# An antibody Fv against ribosomal silencing factor RsfS

The starting design was an antibody Fv modelled against the ribosomal silencing factor RsfS from a bacterium of the PVC group. All structures and binding outcomes described here were computed, and none was measured.

Target sequence: MAIQPEQIAREAAAALDAKQAEDIRIYDVRGVSNLTDVTIVATGTSGPHLKALISEVQRRMKDLGVASYRTSGTPDSGWVVVDYVHVVVHVFSPEARDYYAIEKLWATATVIPLPQF

Starting design: VH: EVQLVESGAEVKKPGSSVKVSCKASGGSFSSSVFSWVRQAPGQGLEWMGRINLFIDSTRYAQKFQGRVTITADESTSTAYMELSSLRSEDTAVYYCARGVRLSGRDIPAYWGQGTTVTVSS VL: QSALTQPASVSGSLGQSVTISCTGTSSDVGRYNDVSWYQQHPGKAPNLMIYDSYRFSGVSNRFSGSKSGNTASLTISGLQAEDEADYYCSSSAILTGLVFGGGTKLTVL

Computed backbone of the complex, before any changes:
């Protein structure tokens, strides 16, 4: 049975939180986007921090048995995307998050509250 | 028990610098975030910056960029804030605050008692 | 001054309820429930009361936080004399770090 997007999102958020990502936000984009169900956005403060954030997400998804996916961008570019099909994880530098402003694409999406970790 | 104890009150002349210390006990110092917040007499709270020891990152409020330096010494579990080129409007109580990780953010939760810095000629 | 706007003062009678507002931009308060509230008695350091819409450990259930649009609200029910204090909202901004509202003096009549 496929793991539900909500469980994937909770684990990804927990991974980001464990590595002290800033401003973690979860958007339910069903009815807003045709490309995925849930998006997660977080901020890291340096290239090494962005790398640590992505590595922890990937480690936890592997432990959860979530199938391989696609990764785009690099920590040095300030924007990395990890695509788990029904959940897409974005990590940004502060400057890139403000500049690209992709969260405006989801202006009408429901914000999913973070669980207690 | 988490406690933050700040250094004593200081009287400074304009143009000088002040360095306030914040000794932390309880919890893990090396995985902590420490913010510095000041409050001028009869005024509100003003965030100055923070040091995140877990990710080795420091951030300053734009107003204080170039005048403030926030550091920490892990061997003494002490955070520091140094403010240079002091002016009379820098007269305030200076608080250190230790963040807790809540809702995916570091939120200032445990506060020192405050250090009064008076700048006068 | 702060981008978060609070009334300078509010008052309420013992046993009644009072609400303190905190209004900002969408990035400060808007779509995200990421406002924190602090209580400060004279001569004392601030105390964290509310983060997002949750009470911090040990905070009475008379205190609650909510949000509508770009306005966050702190509601204090069953007002007691000890609730007389200054109250500050705060929020994080991606590039500027943490900001505080200007503060609200609560007077208990």
């Amino acid at each position: 049975m496929a793991i539900q997007p909500e469980q994937i999102a909770r684990e990804a958020a927990a991974a980001l939180d464990a590595k002290q990502a800033e401003d973690i936000r979860i958007y339910d984009v069903r009815g807003v986007s045709n490309l995925t169900d849930v998006t997660i956005v977080a901020t890291g403060t340096s290239g090494p921090h962005l790398k640590a954030l992505i590595s922890e997400v990937q480690r936890r998804m592997k432990d959860l048995g979530v199938a391989s996916y696609r990764t785009s961008g690099t920590p040095d570019s300030g924007w990395v995307v990890v695509d788990y099909v029904h959940v897409v994880v974005h990590v940004f530098s502060p400057e890139a998050r403000d500049y690209y402003a992709i969260e405006k694409l989801w202006a009408t999406a429901t914000v999913i509250p973070l669980p207690q970790f | 028990e988490v406690q933050l104890v700040e250094s004593g009150a200081e009287v400074k002349k304009p143009g000088s610098s002040v360095k306030v210390s914040c000794k932390a006990s309880g919890g893990s110092f090396s995985s902590s975030v420490f913010s510095w917040v000041r409050q001028a007499p009869g005024q509100g709270l003003e965030w100055m910056g923070r040091i995140n020891l877990f990710i080795d990152s420091t951030r300053y409020a734009q107003k204080f960029q170039g005048r403030v330096t926030i550091t920490a010494d892990e061997s003494t579990s002490t955070a520091y804030m140094e403010l240079s080129s002091l002016r009379s409007e820098d007269t305030a109580v200076y608080y250190c605050a230790r963040g807790v990780r809540l809702s995916g953010r570091d939120i200032p939760a445990y506060w020192g008692q405050g250090t009064t810095v008076t700048v006068s000629s | 001054q702060s981008a978060l706007t609070q009334p300078a003062s509010v008052s309420g009678s013992l046993g009644q309820s009072v609400t303190i507002s905190c209004t900002g931009t969408s990035s400060d308060v808007g779509r995200y429930n990421d406002v924190s509230w602090y209580q400060q008695h004279p001569g004392k350091a601030p105390n964290l009361m509310i983060y997002d819409s949750y009470r911090f450990s040990g905070v009475s259930n008379r205190f609650s936080g909510s949000k509508s649009g770009n306005t966050a609200s702190l509601t204090i029910s069953g007002l007691q004399a000890e609730d007389e204090a200054d109250y500050y909202c705060s929020s994080s901004a991606i590039l500027t770090g943490l900001v505080f509202g200007g503060g609200t003096k609560l007077t208990v009549l």

Numbering is sequential along each chain and follows no antibody scheme. Binder residues are marked VH or VL, and unmarked residues belong to the target.

The Fv sat over the target loop from Gln20 to Ile24. VH Arg50 and VH Arg59 formed salt bridges with Glu22, while VH Arg101 paired with Asp17, lay against Gln20 and hydrogen-bonded to the Ala21 backbone. VL Ser92 hydrogen-bonded to Asp23, and VL Asp34 paired with Arg25. Around this polar centre, VH Phe54 and VH Ile55 covered Lys19, Gln20, Thr45 and His49, CDR-L1 met Tyr27 and Val111, and CDR-L3 rested on the helix at Pro94.

1. VH D106Y, in CDR-H3, was predicted to be harmful, so the start remained the working design. The aspartate had only grazed Gln20, and the mutant could not be placed reliably on the target. Tyrosine removed a charge and added bulk, which may have disturbed the loop, but so faint a contact did not explain the result.

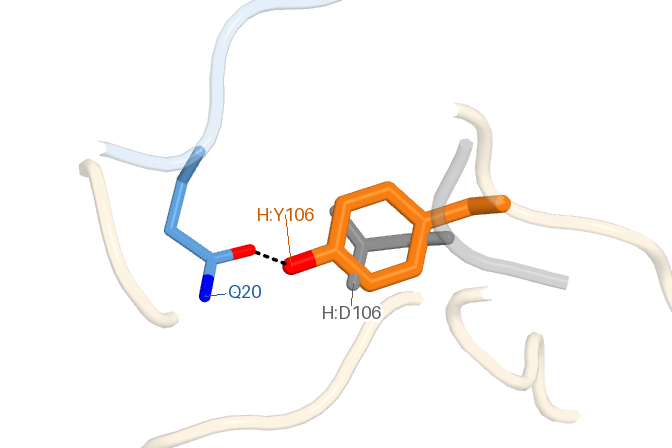
VH D106Y is shown near target Gln20, with the old side chain gray, the new one orange and the target blue. Throughout, dashed lines are the polar contacts of just the one model drawn; only those that persist from model to model count as bonds in the text.

2. VH N52S, VH G104I and VL R31V were together predicted to be harmful. VH Asn52 and VH Gly104 had made only glancing contacts, whereas VL Arg31 had lain against Tyr27, Ala107 and Val111 and hydrogen-bonded to the backbone of Trp106 and Ala109. Valine lacks that reach and those donors, but with no dependable pose and three replacements, blame could not be assigned.

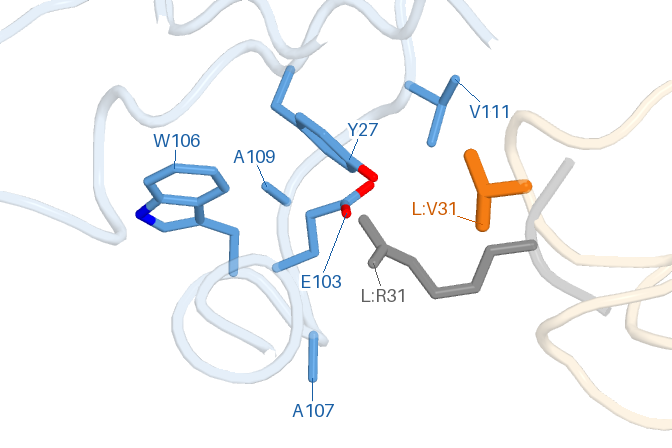
VL R31V is laid onto the earlier pose near target Tyr27, Trp106, Ala107, Ala109 and Val111.

3. The mutant carrying VH R101F, VH S103I and VL Y32N was predicted to be harmful, and its placement was uncertain. Phenylalanine could not reproduce the salt bridge from VH Arg101 to Asp17, and asparagine lacked the ring that VL Tyr32 had set against Arg25, Tyr27 and Val111. VH Ser103 had merely brushed Leu114. Any of the three could have contributed.

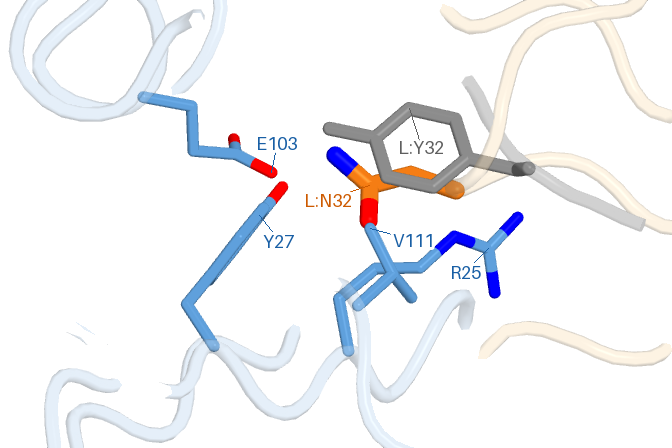
VL Y32N is overlaid on the earlier pose beside target Arg25, Tyr27, Glu103 and Val111.

4. Combining VH N52H, VH G104H and VH D106Y was predicted to be harmful. All three original residues had skimmed the central target loop, and each gave way to a ring. Crowding was a plausible cause, although no reliable pose emerged to show it.

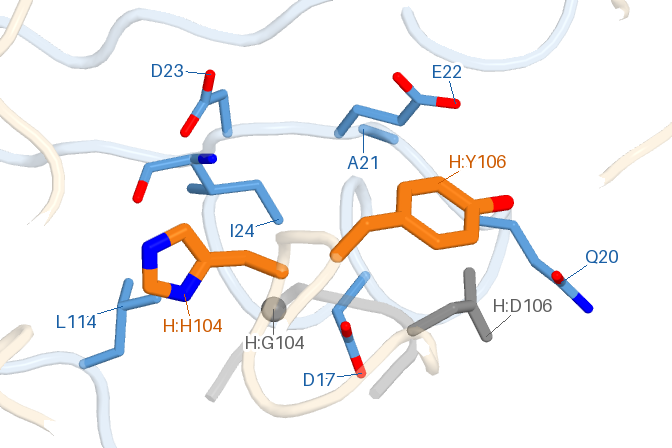
VH G104H and VH D106Y appear with target Asp17, Gln20 to Ile24, and Leu114.

5. VH R101Y alone was predicted to be harmful. The arginine had offered a positive charge to Asp17 and a hydrogen bond to the Ala21 backbone, while the tyrosine mutant had no well-defined position. This isolated replacement suggested that a neutral ring was a poor substitute for a long, charged side chain here.

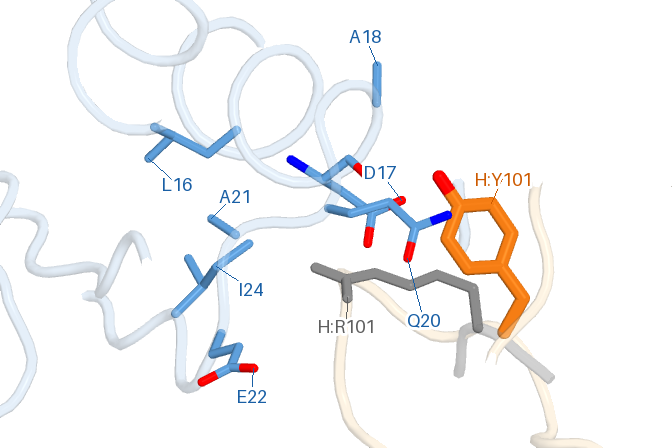
VH R101Y is laid onto the earlier pose near target Asp17, Gln20, Ala21 and Glu22.

6. As a set, VH F54Q, VH R101T and VL I94Y were predicted to be harmful. They removed the ring against Lys19 and Gln20, took away the charge facing Asp17, and enlarged the side chain against Pro94 and Arg97. The new contacts could not be established. Losing the arginine probably mattered, but its share was not isolated.

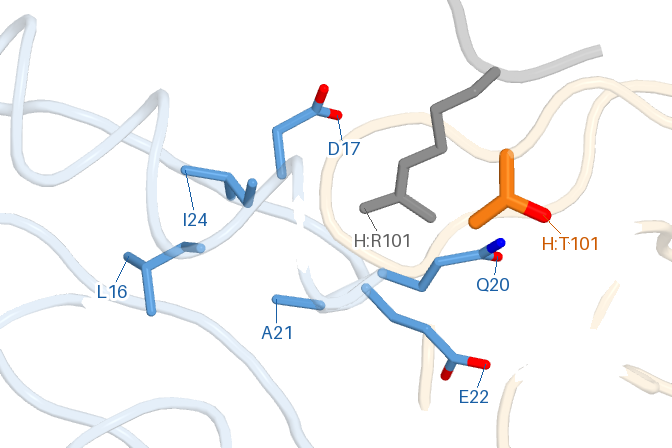
VH R101T is overlaid on the earlier pose with target Asp17, Gln20, Ala21 and Glu22.

7. VL R31G, in CDR-L1, was predicted to be harmful. Glycine removed the whole side chain that had stretched towards Tyr27, Ala107 and Val111, and no trustworthy pose resulted. Lost packing, lost hydrogen bonds or a floppier loop could each have been responsible.

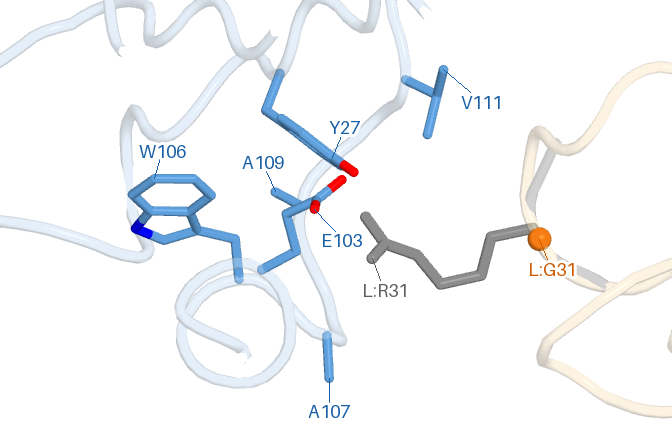
VL R31G is superimposed on the earlier pose beside target Tyr27, Trp106, Ala107, Ala109 and Val111.

8. VH R50M, VH G104N and VL L95I were jointly predicted to be harmful. Methionine could not keep the salt bridge to Glu22, asparagine added bulk beside the central target loop, and isoleucine reshaped the residue lying on Glu95 and Asp98. The mutant's placement was unresolved, and the effects could not be separated.

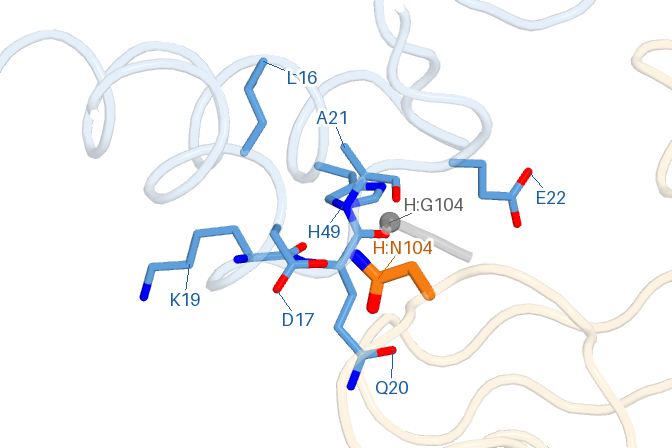
VH G104N is laid onto the earlier pose with target Asp17, Lys19 to Glu22, and His49.

9. VH I55P, in CDR-H2, was predicted to be harmful, leaving the start as the working design. Isoleucine had rested against Thr45 and His49, whereas the mutant lacked a convincing pose. Proline has less reach and restricts the backbone, so it may have spoiled both the packing and the loop shape.

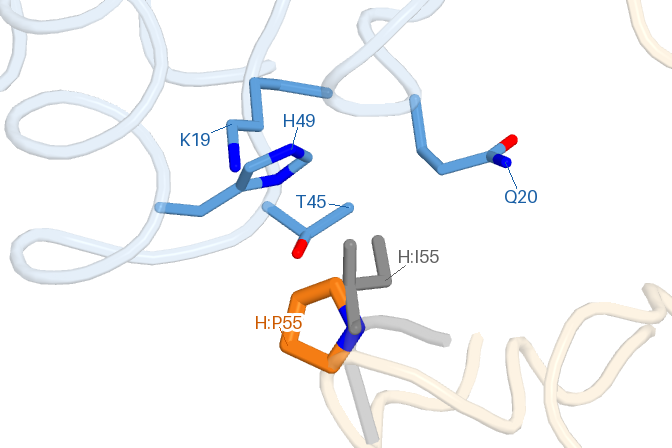
VH I55P is shown with target Lys19, Gln20, Thr45 and His49.

10. VL T96N, in CDR-L3, was predicted to be helpful and entered the working design. Neither threonine nor asparagine touched the target consistently at this stage. Elsewhere, VL Ile94 gained contact with Asp98, and VL Arg31 lost its packing against Tyr27. The benefit may have been indirect, as the contacts offered no clear explanation.

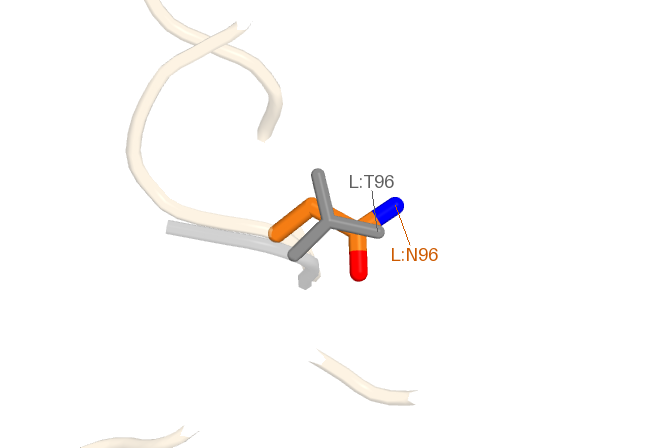
VL T96N is shown with no target residue close enough to be drawn.

11. VH I55Q was predicted to be very harmful and was dropped. In the working design, isoleucine had leaned on His49; with glutamine, the complex could not be modelled with confidence. Together with the proline mutant, this suggested a preference for a branched, nonpolar side chain.

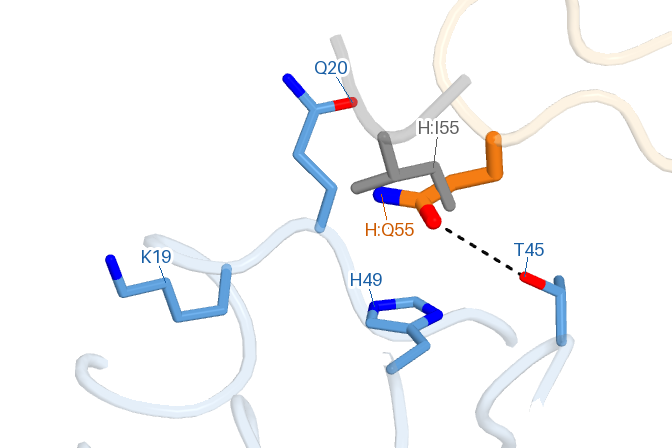
VH I55Q appears beside target Lys19, Gln20, Thr45 and His49.

12. VL S92R, in CDR-L3, was predicted to be harmful and was not kept. Serine's hydrogen bond to Asp23 gave way to packing and a salt bridge with the same residue. VH Ser57 gained packing against Thr45 and VL Tyr32 a hydrogen bond to Arg25, but VH Asn52 lost its hydrogen bond to Gln20. These contacts did not readily explain the outcome, though a salt bridge need not repay the cost of stripping water from its charges.

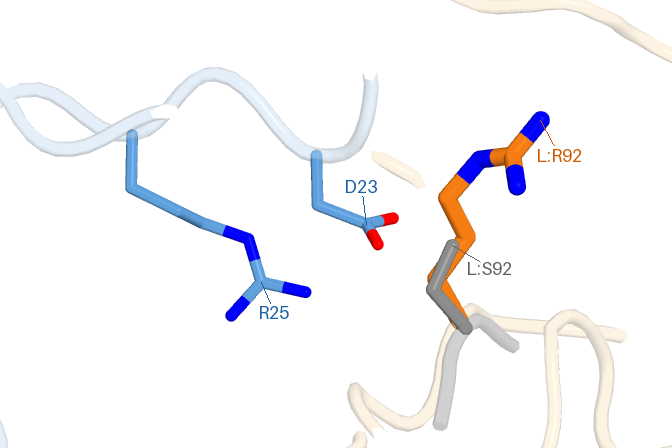
VL S92R is shown with target Asp23 and Arg25.

13. VH S57T, VH S103N and VL S92R were together predicted to be helpful, and all joined the working design. VL Arg92 again paired with Asp23, despite lying near the like-charged Arg97. VH Thr57 only brushed Thr45 and Ser46, where serine had hydrogen-bonded to Thr45, and VH Asn103 grazed Leu114 as its predecessor had. Elsewhere, new backbone hydrogen bonds linked VH Ser31 with Gln20 and VH Gly104 with Ile24. Glu22 exchanged VH Arg50 and VH Arg59 for VH Arg101, which lost its packing against Asp17. Since VL S92R alone had been unfavorable, the gain seemed to need one or both VH replacements, perhaps through a reseating of the Fv.

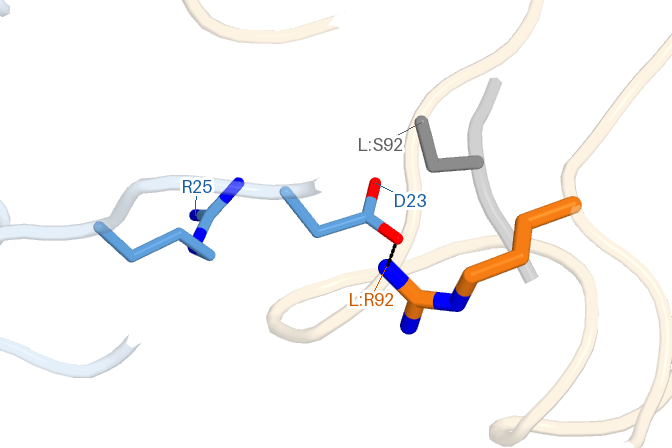
VL S92R appears beside target Asp23 and Arg25.

14. VH R105Y, in CDR-H3, was predicted to be strongly harmful and was discarded. The arginine had lain against Asp23, and the mutant yielded no reliable pose. A flexible, positive side chain probably suited this acidic loop better than a neutral ring, even without a salt bridge.

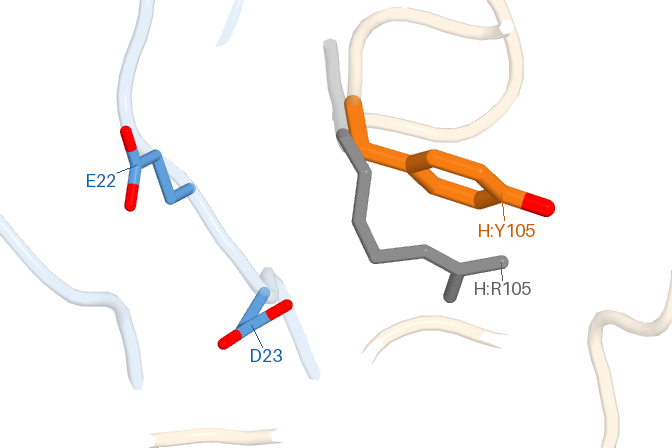
VH R105Y is shown with target Glu22 and Asp23.

15. VH N52Y, in CDR-H2, was predicted to be helpful and was kept. Asparagine's hydrogen bond to Gln20 was traded for a ring lying against Glu22 and Thr45. Its neighbours also gained packing: VH Phe54 against His49 in place of Lys19, VH Ile55 against Pro48, and VH Thr57 against Thr45. VH Arg101 lost its salt bridge to Glu22, while VL Lys67 no longer sat near the like-charged Arg25. The tyrosine may have let CDR-H2 fit more snugly.

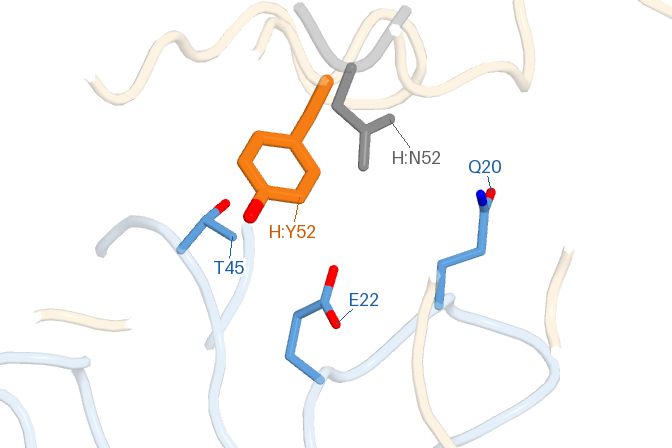
VH N52Y appears with target Gln20, Glu22 and Thr45.

The best design overall was mutant 15, carrying VH N52Y, VH S57T, VH S103N, VL S92R and VL T96N. It was predicted to be far better than the start, and its interface was modelled with confidence.

Final design: VH: EVQLVESGAEVKKPGSSVKVSCKASGGSFSSSVFSWVRQAPGQGLEWMGRIYLFIDTTRYAQKFQGRVTITADESTSTAYMELSSLRSEDTAVYYCARGVRLNGRDIPAYWGQGTTVTVSS VL: QSALTQPASVSGSLGQSVTISCTGTSSDVGRYNDVSWYQQHPGKAPNLMIYDSYRFSGVSNRFSGSKSGNTASLTISGLQAEDEADYYCSSRAILNGLVFGGGTKLTVL

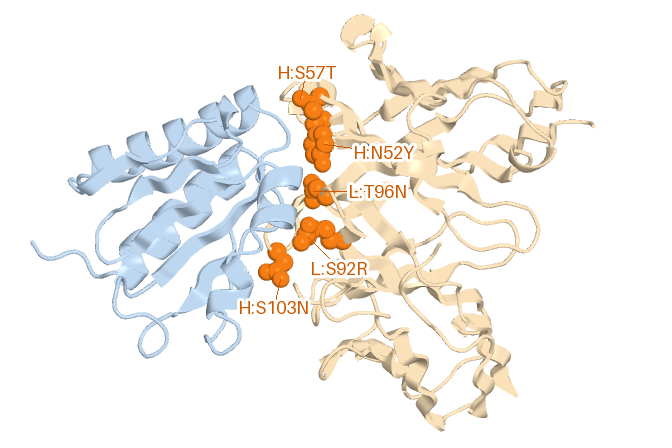
The whole final complex is shown with the target pale blue, the binder pale orange and the side chains that differ from the start as orange spheres.

Around Asp17 and the acidic central loop, the predictions favored arginine at VH 101 and VH 105, with tyrosine disfavored at both. Arginine at VL 92 paired with Asp23 but was favored only in the company of VH Thr57 and VH Asn103. VH Gly104 ended up bonded backbone to backbone with Asp23 and Ile24, which argued for keeping it, although its replacements were never tested alone.

Against the patch from Thr45 to His49, the predictions favored an aromatic and nonpolar CDR-H2 face of VH Tyr52, VH Phe54 and VH Ile55, with single replacements supporting the tyrosine and isoleucine. They also favored asparagine at VL 96, which finally rested against Glu22 and Pro94. They argued against proline or glutamine at VH 55 and, at least in the starting design, against tyrosine at VH 106 and glycine at VL 31.